A minibinder against a bacterial thioredoxin fold protein

The starting design is a 92-residue minibinder that lays its third strand, its second helix and a loop against a bacterial thioredoxin fold domain-containing protein.

Target sequence: MVTMIDFGADTCIPCKMMKPILEELHMEYKGKAAIVYVDIRGRSDIPQKYRLRGIPTQVFYDTSGKEVYRHVGFMDKASVEKQLQDMGVRK

Starting design: MLKKVEKILEIKLKERFGEVYKVEVGKLPDEDSFDPNIAEYQVYVTNENGKVLVEFFILVPKDENGKVTMQDIVDAILEVIETALDKIRARQ

Modelled complex:
Amino acid sequence: MVTMIDFGADTCIPCKMMKPILEELHMEYKGKAAIVYVDIRGRSDIPQKYRLRGIPTQVFYDTSGKEVYRHVGFMDKASVEKQLQDMGVRK
Amino acid sequence: MLKKVEKILEIKLKERFGEVYKVEVGKLPDEDSFDPNIAEYQVYVTNENGKVLVEFFILVPKDENGKVTMQDIVDAILEVIETALDKIRARQ
């Protein structure tokens, strides 16, 4: 299924601002899109593996697992939903 | 060094977009970083009206000697900010 991964850390204010948005999206898109949070603390391999330039970063994958879009920084709920809709996801 | 980074970024953004932006850059203490080989900097970009347009932590790899140059910081931040501002302006 379509997947969005949000990469962040608890020392990062814009990352913490994403958490309530992620909780809402996770519940609202259950069975329609995977909404995933990955904490990068203690995981030096993650920024290298995903080529992260900053945090938070939201990476969007289509149903084949291909990355189709990414956003660096705080991303409000409406913007996340727009991207999901552009990828064919409906609630 | 960070005040100079802020000034350079503000000049470059005005040159690119024709508008005045304020850039604030703060270094995360090394003991709070998730990786000893990565320097982290908090970045805020606001418009003339004080609205925060872009906010993130930039991740800057350290060299073999554990150092990060001012140019490394400017280049990394600028790429992210320019991309974000392009997207904001396109959405108008």
């Amino acid at each position: 299924m379509v997947t969005m991964i949000d990469f962040g850390a608890d020392t990062c204010i814009p990352c913490k601002m994403m958490k309530p948005i992620l909780e809402e999206l996770h519940m609202e898109y259950k069975g329609k899109a995977a909404i995933v949070y990955v904490d990068i603390r203690g995981r030096s391999d993650i920024p290298q593996k995903y080529r992260l330039r900053g945090i938070p970063t939201q990476v969007f994958y289509d149903t084949s697992g291909k990355e189709v879009y990414r956003h660096v920084g705080f991303m409000d709920k409406a913007s996340v939903e727009k991207q999901l809709q552009d990828m064919g996801v409906r609630k | 060094m960070l005040k100079k980074v802020e000034k350079i970024l503000e000049i470059k953004l005005k040159e690119r977009f024709g508008e005045v932006y304020k850039v604030e850059v703060g270094k995360l203490p090394d003991e709070d970083s998730f990786d000893p080989n990565i320097a982290e900097y908090q970045v805020y970009v606001t418009n003339e009206n004080g609205k925060v347009l872009v906010e993130f932590f930039i991740l800057v790899p350290k060299d073999e000697n554990g150092k990060v140059t001012m140019q490394d910081i400017v280049d990394a931040i600028l790429e992210v900010i320019e991309t974000a501002l392009d997207k904001i302006r396109a959405r108008q």

On strand 3, binder E55, F57 and L59 make backbone hydrogen bonds with target F74, I55 and R53, respectively. On helix 2, binder E79 forms a salt bridge with target R53, while binder V80 and K87 meet the target strand running from Y69 to V72. All structures and effects on binding described here are computed predictions, not measurements. Each trial is compared with the current lead, initially the starting design.

In trial 1, the predicted change in binding for F34W is negligible. In the binder loop, F34 rests against target I40, R41 and P47. Tryptophan keeps the first two and trades P47 for target A9 and I55, apparently an even exchange.

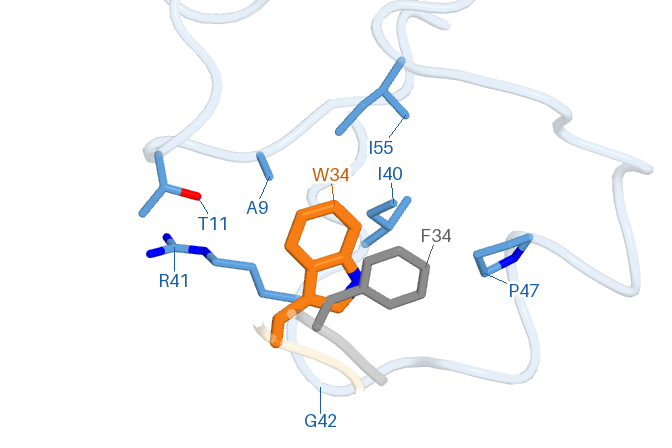
F34W near target I40, R41 and P47, with the old side chain gray, the new one orange and target residues blue. Throughout, dashed lines are the polar contacts of just the one model drawn; the text follows the consensus of the predictions, so the two can differ.

In trial 2, V80T reads as a predicted loss for binding. Binder V80 on helix 2 touches target V72, and with threonine the binder cannot be placed reliably. The two side chains are similar in shape, so the likely cost is a hydroxyl in a nonpolar contact.

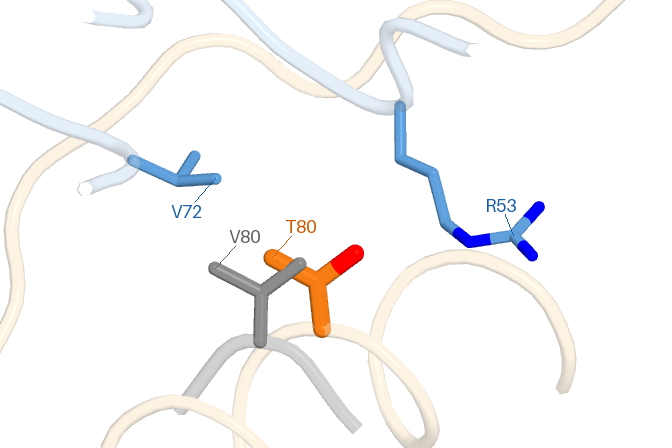
V80T beside target R53 and V72.

Trial 3 puts I58H on the target, with a large impairment predicted. Binder I58 on strand 3 only grazes target R53 and G54, and the variant has no dependable bound arrangement. Such light contact explains little, though a rigid ring may fit poorly here.

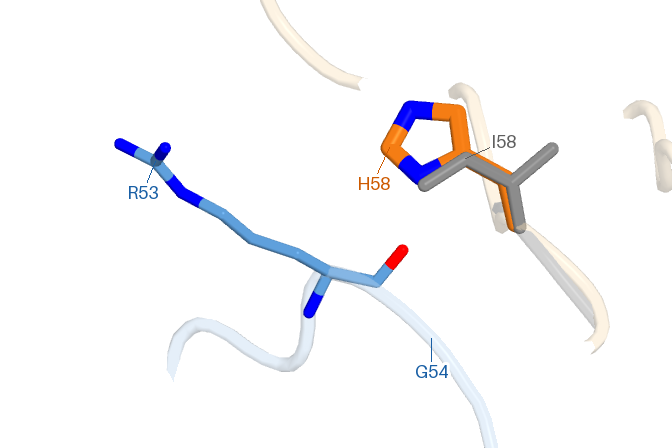
I58H beside target R53 and G54.

In trial 4, the expected effect of L59H on affinity is detrimental. Binder L59 lies against target P47, R53 and G54 and pairs with the R53 backbone. Histidine leaves the docking uncertain, perhaps because a flat, polar ring cannot reproduce leucine's fit.

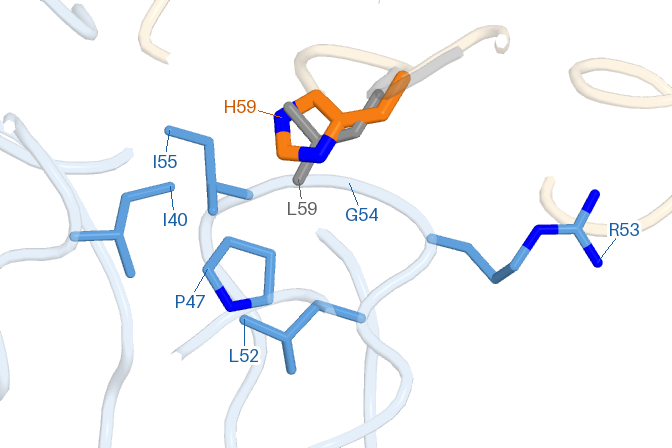
L59H among target P47, R53 and G54.

For the Y44F and F56L variant of trial 5, modelled binding deteriorates. Binder Y44 on strand 2 has no lasting target contact, while F56 on strand 3 leans on target V72. No convincing complex emerges. Lost aromatic packing or a disturbed binder fold could be responsible, and the swaps cannot be separated.

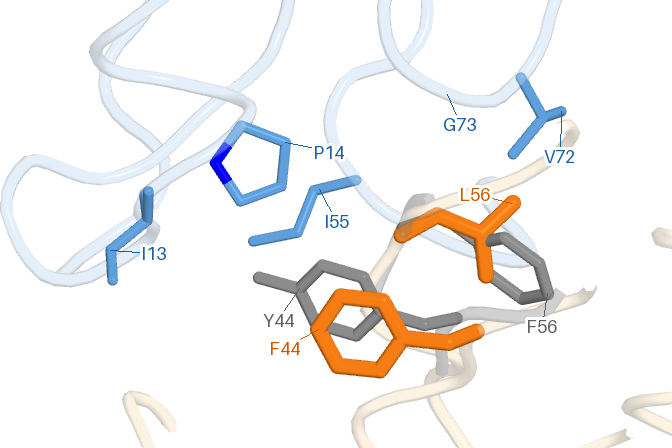
F56L and Y44F with target I13, P14 and V72.

In trial 6, the predicted change for L59V is a large decrease in binding. The binder again lacks a reliable placement. Valine is hydrophobic but shorter, so together with histidine it suggests that the patch at target P47, R53 and G54 needs leucine's reach and shape.

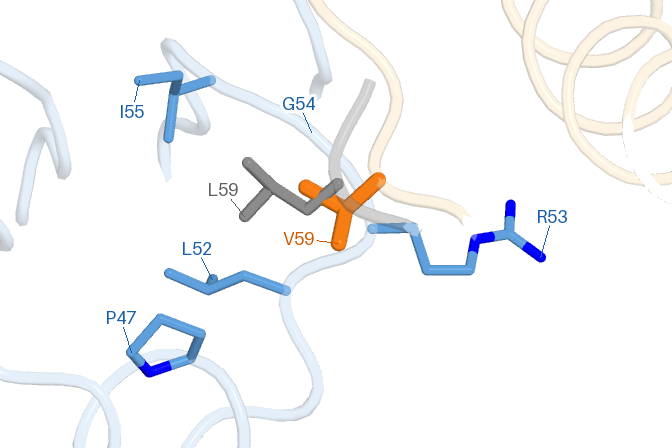
L59V among target P47, R53 and G54.

In trial 7, F34M looks like a non-event for predicted binding. Methionine keeps the binder loop against target I40 and P47 but gives up R41, suggesting that an aromatic ring is dispensable here.

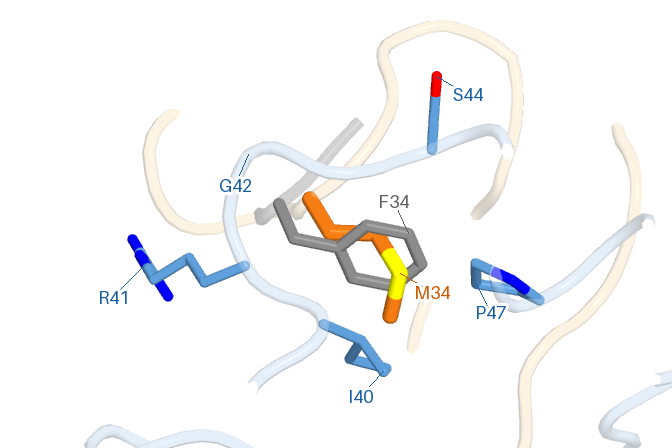
F34M near target I40, R41 and P47.

Trial 8 tests K87Y, a predicted impairment. Binder K87 on helix 2 lies along target Y69 and hydrogen bonds to the backbone of target R70. The variant's position is unresolved. A stiff tyrosine presumably cannot reach that backbone as the flexible lysine does.

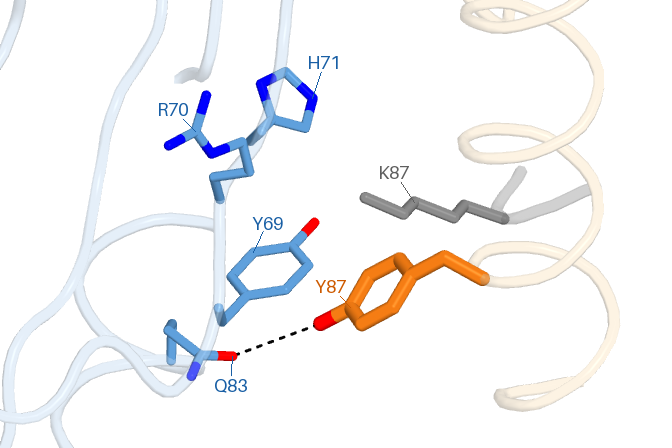
K87Y beside target Y69 and R70.

In trial 9, no effect on affinity is expected from D35Q. This binder loop residue exchanges contact with target S44 for a hydrogen bond to the target I40 backbone. Binder D32 gains a backbone hydrogen bond to target T11, and binder F34 shifts from target P47 to A9 and I55. The loop seems to have several comparable seats, and the starting design remains the current lead.

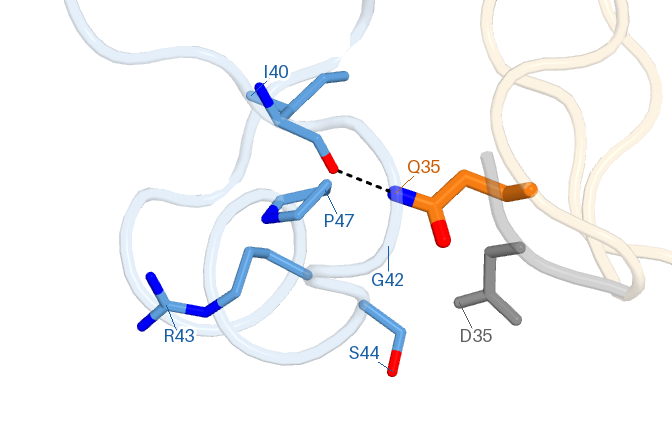
D35Q near target I40 and S44.

For the F57N variant of trial 10's neighboring strand position, see below; trial 10 itself is I58W, for which modelled binding deteriorates sharply. The light touch of binder I58 on target R53 and G54 gives way to a complex with no trustworthy arrangement. As with histidine, a ring may crowd the strand or the binder's own fold.

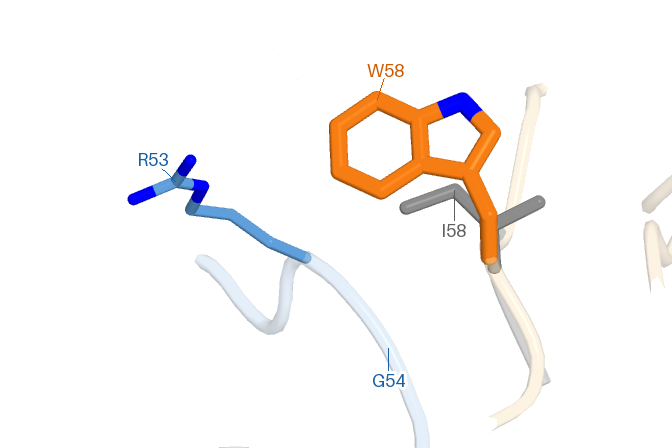
I58W beside target R53 and G54.

In trial 11, the predicted change for F57N is a large increase in binding. Binder F57 presses on target C12, P14 and I55. Asparagine keeps only the C12 contact and the backbone hydrogen bond with target I55. The phenyl ring may be too bulky here, with a smaller polar side chain letting the strand settle. F57N is carried into the current lead.

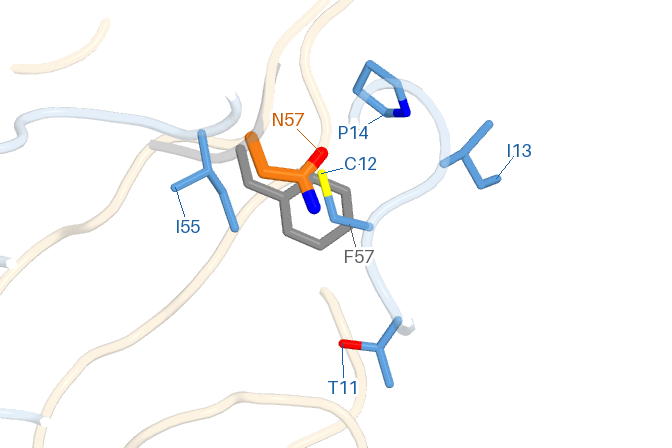
F57N beside target C12, P14 and I55.

In trial 12, E55F reads as a predicted gain for binding. In the current lead, binder E55 touches target P14 and M17. Phenylalanine keeps both, adds target I13 and preserves the backbone pairing with target F74. This nonpolar helical patch plausibly suits a ring better than a carboxylate. E55F is kept alongside F57N.

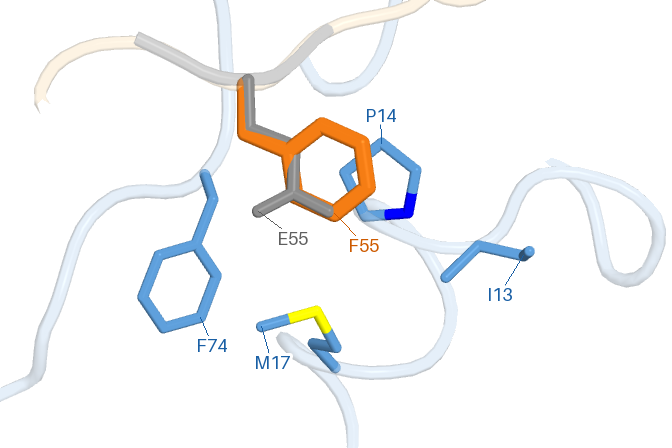
E55F against target I13, P14, M17 and F74.

Trial 13 brings F34V and A84E to the target, a predicted improvement. Binder V34 retains target I40 and R41, loses P47 and gains a backbone hydrogen bond with target G42. On helix 2, A84 has no stable contact, whereas E84 reaches target H71 and V72 and hydrogen bonds to the V72 backbone. Binder V80 also picks up target R53. Either new hydrogen bond could contribute, and both swaps join the current lead.

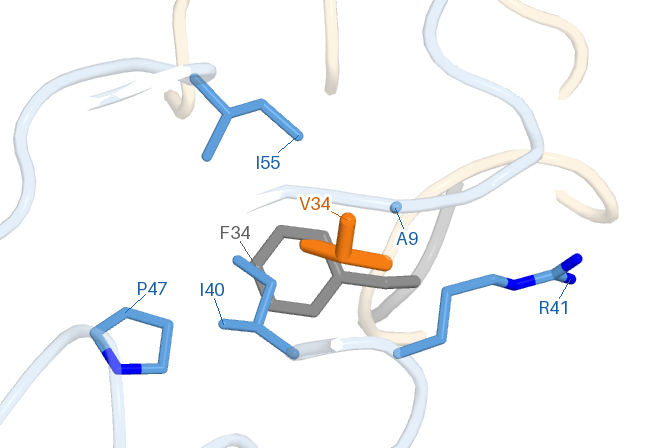
F34V near target I40, R41 and P47.

In trial 14, R91V has essentially no expected effect on affinity. Neither side chain holds a target contact from this end of binder helix 2, which fits the result. The swap is not kept.

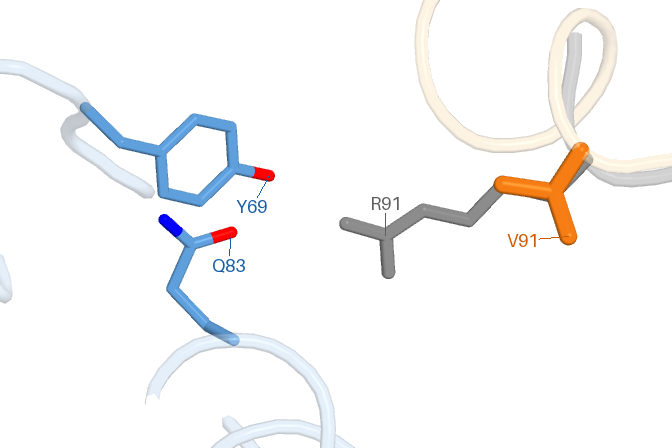
R91V with target Y69 and Q83.

For the Q42F and N57T variant of trial 15, binding is predicted to weaken. Binder Q42 on strand 2 brushes target I13 and P14, while F42 makes no consistent contact. Binder T57 keeps the backbone hydrogen bond but moves its packing from target C12 to I55. Branched threonine may fit less well than asparagine, although either swap could be the cause.

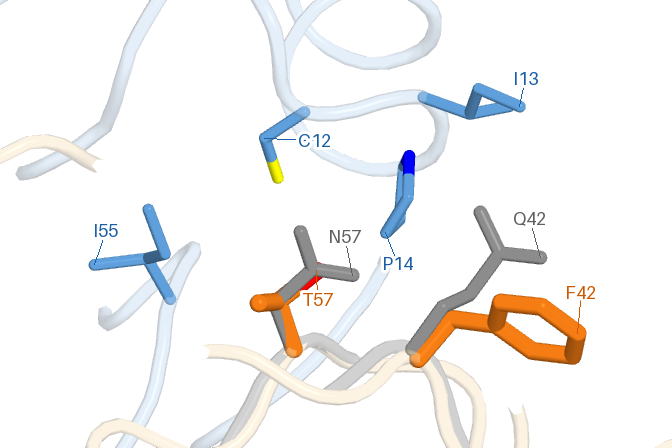
N57T and Q42F near target C12, I13, P14 and I55.

In trial 16, the predicted change in binding for I58A with E84Q is negligible. Binder A58 skims target R53 and G54 as isoleucine does, and binder Q84 preserves glutamate's contacts with target H71 and V72, including the hydrogen bond. Binder R91 gains packing against target Y69, a hydrogen bond to target Q83 and a salt bridge with target D86. The charge at binder position 84 appears optional, though compensating effects are possible. Neither swap is kept.

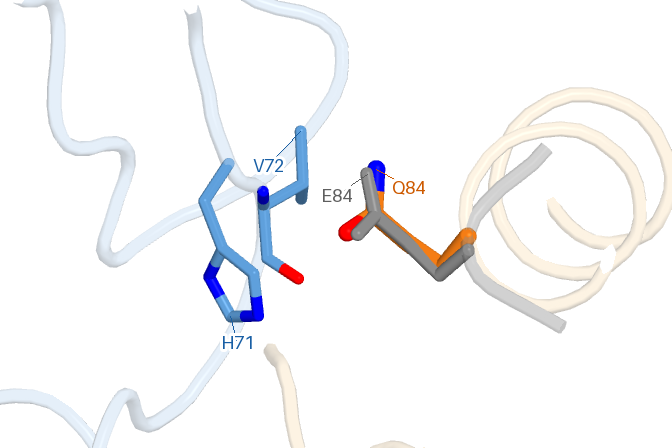
E84Q beside target H71 and V72.

In trial 17, I58Q comes across as a non-event for predicted binding. Glutamine adds a hydrogen bond to the target R53 backbone without evident benefit, so binder I58 stays. The position seems to accept small or flexible side chains, although the rings were tested only in the starting design.

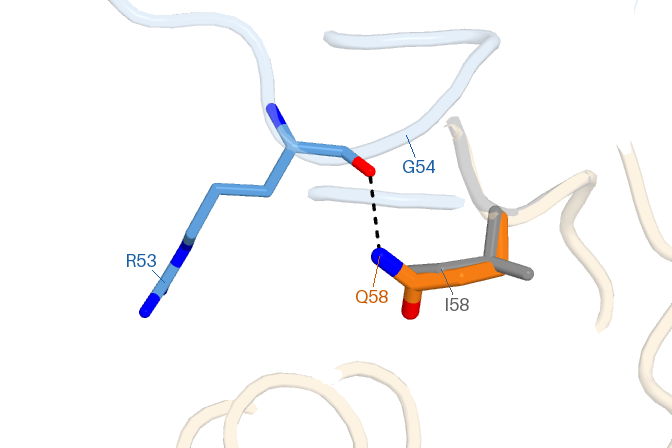
I58Q beside target R53 and G54.

Trial 18 pairs V34W with E84D, a large predicted impairment. Binder W34 spreads over target I40, R41, S44 and P47 but loses the backbone bond with target G42. Binder D84, one carbon shorter than glutamate, hardly reaches target H71 and V72 and loses its hydrogen bond. Tryptophan's tolerance in trial 1 hints at aspartate as the problem, but the background differs and neither swap is isolated.

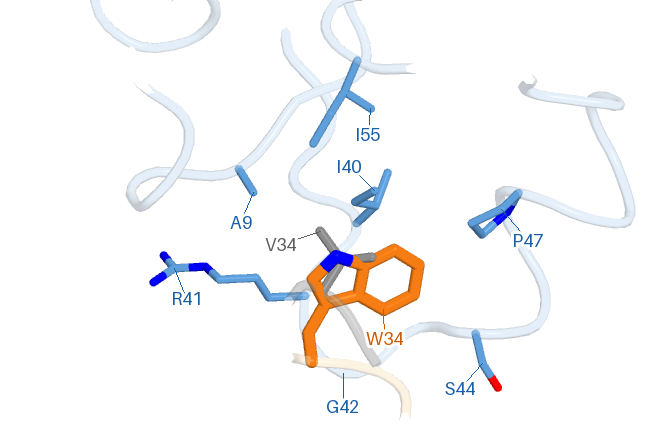
V34W near target I40, R41, G42, S44 and P47.

The best design overall is that of trial 13, carrying F34V, E55F, F57N and A84E. It is predicted to bind far better than the start, with a confidently modelled interface.

Final design: MLKKVEKILEIKLKERFGEVYKVEVGKLPDEDSVDPNIAEYQVYVTNENGKVLVFFNILVPKDENGKVTMQDIVDAILEVIETELDKIRARQ

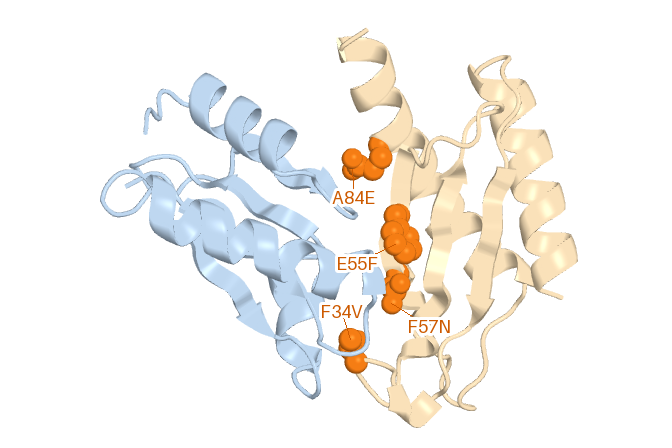
The final complex, with the target pale blue, the binder pale orange and the side chains that differ from the start as orange spheres.

The predictions favor a binder whose strand 3 pairs with the backbone of target R53, I55 and F74. Along that strand they prefer an aromatic residue at 55 over target I13, P14 and M17, a compact asparagine at 57 beside target C12, and leucine at 59. Binder F56 and a nonpolar V80 cover target V72.

On binder helix 2, the favored design has a side chain at 84 long enough to hydrogen bond to target V72, either glutamate or glutamine. It retains binder E79 against target R53 and binder K87 against target Y69 and R70. The binder loop is more permissive, accepting several hydrophobic residues at 34 against target I40, while its E31 and D32 hydrogen bond to target R41 and T11. The binder choices to avoid, according to the predictions, are phenylalanine at 57, rings at 58, histidine or valine at 59, threonine at 80, tyrosine at 87 and, less certainly, aspartate at 84.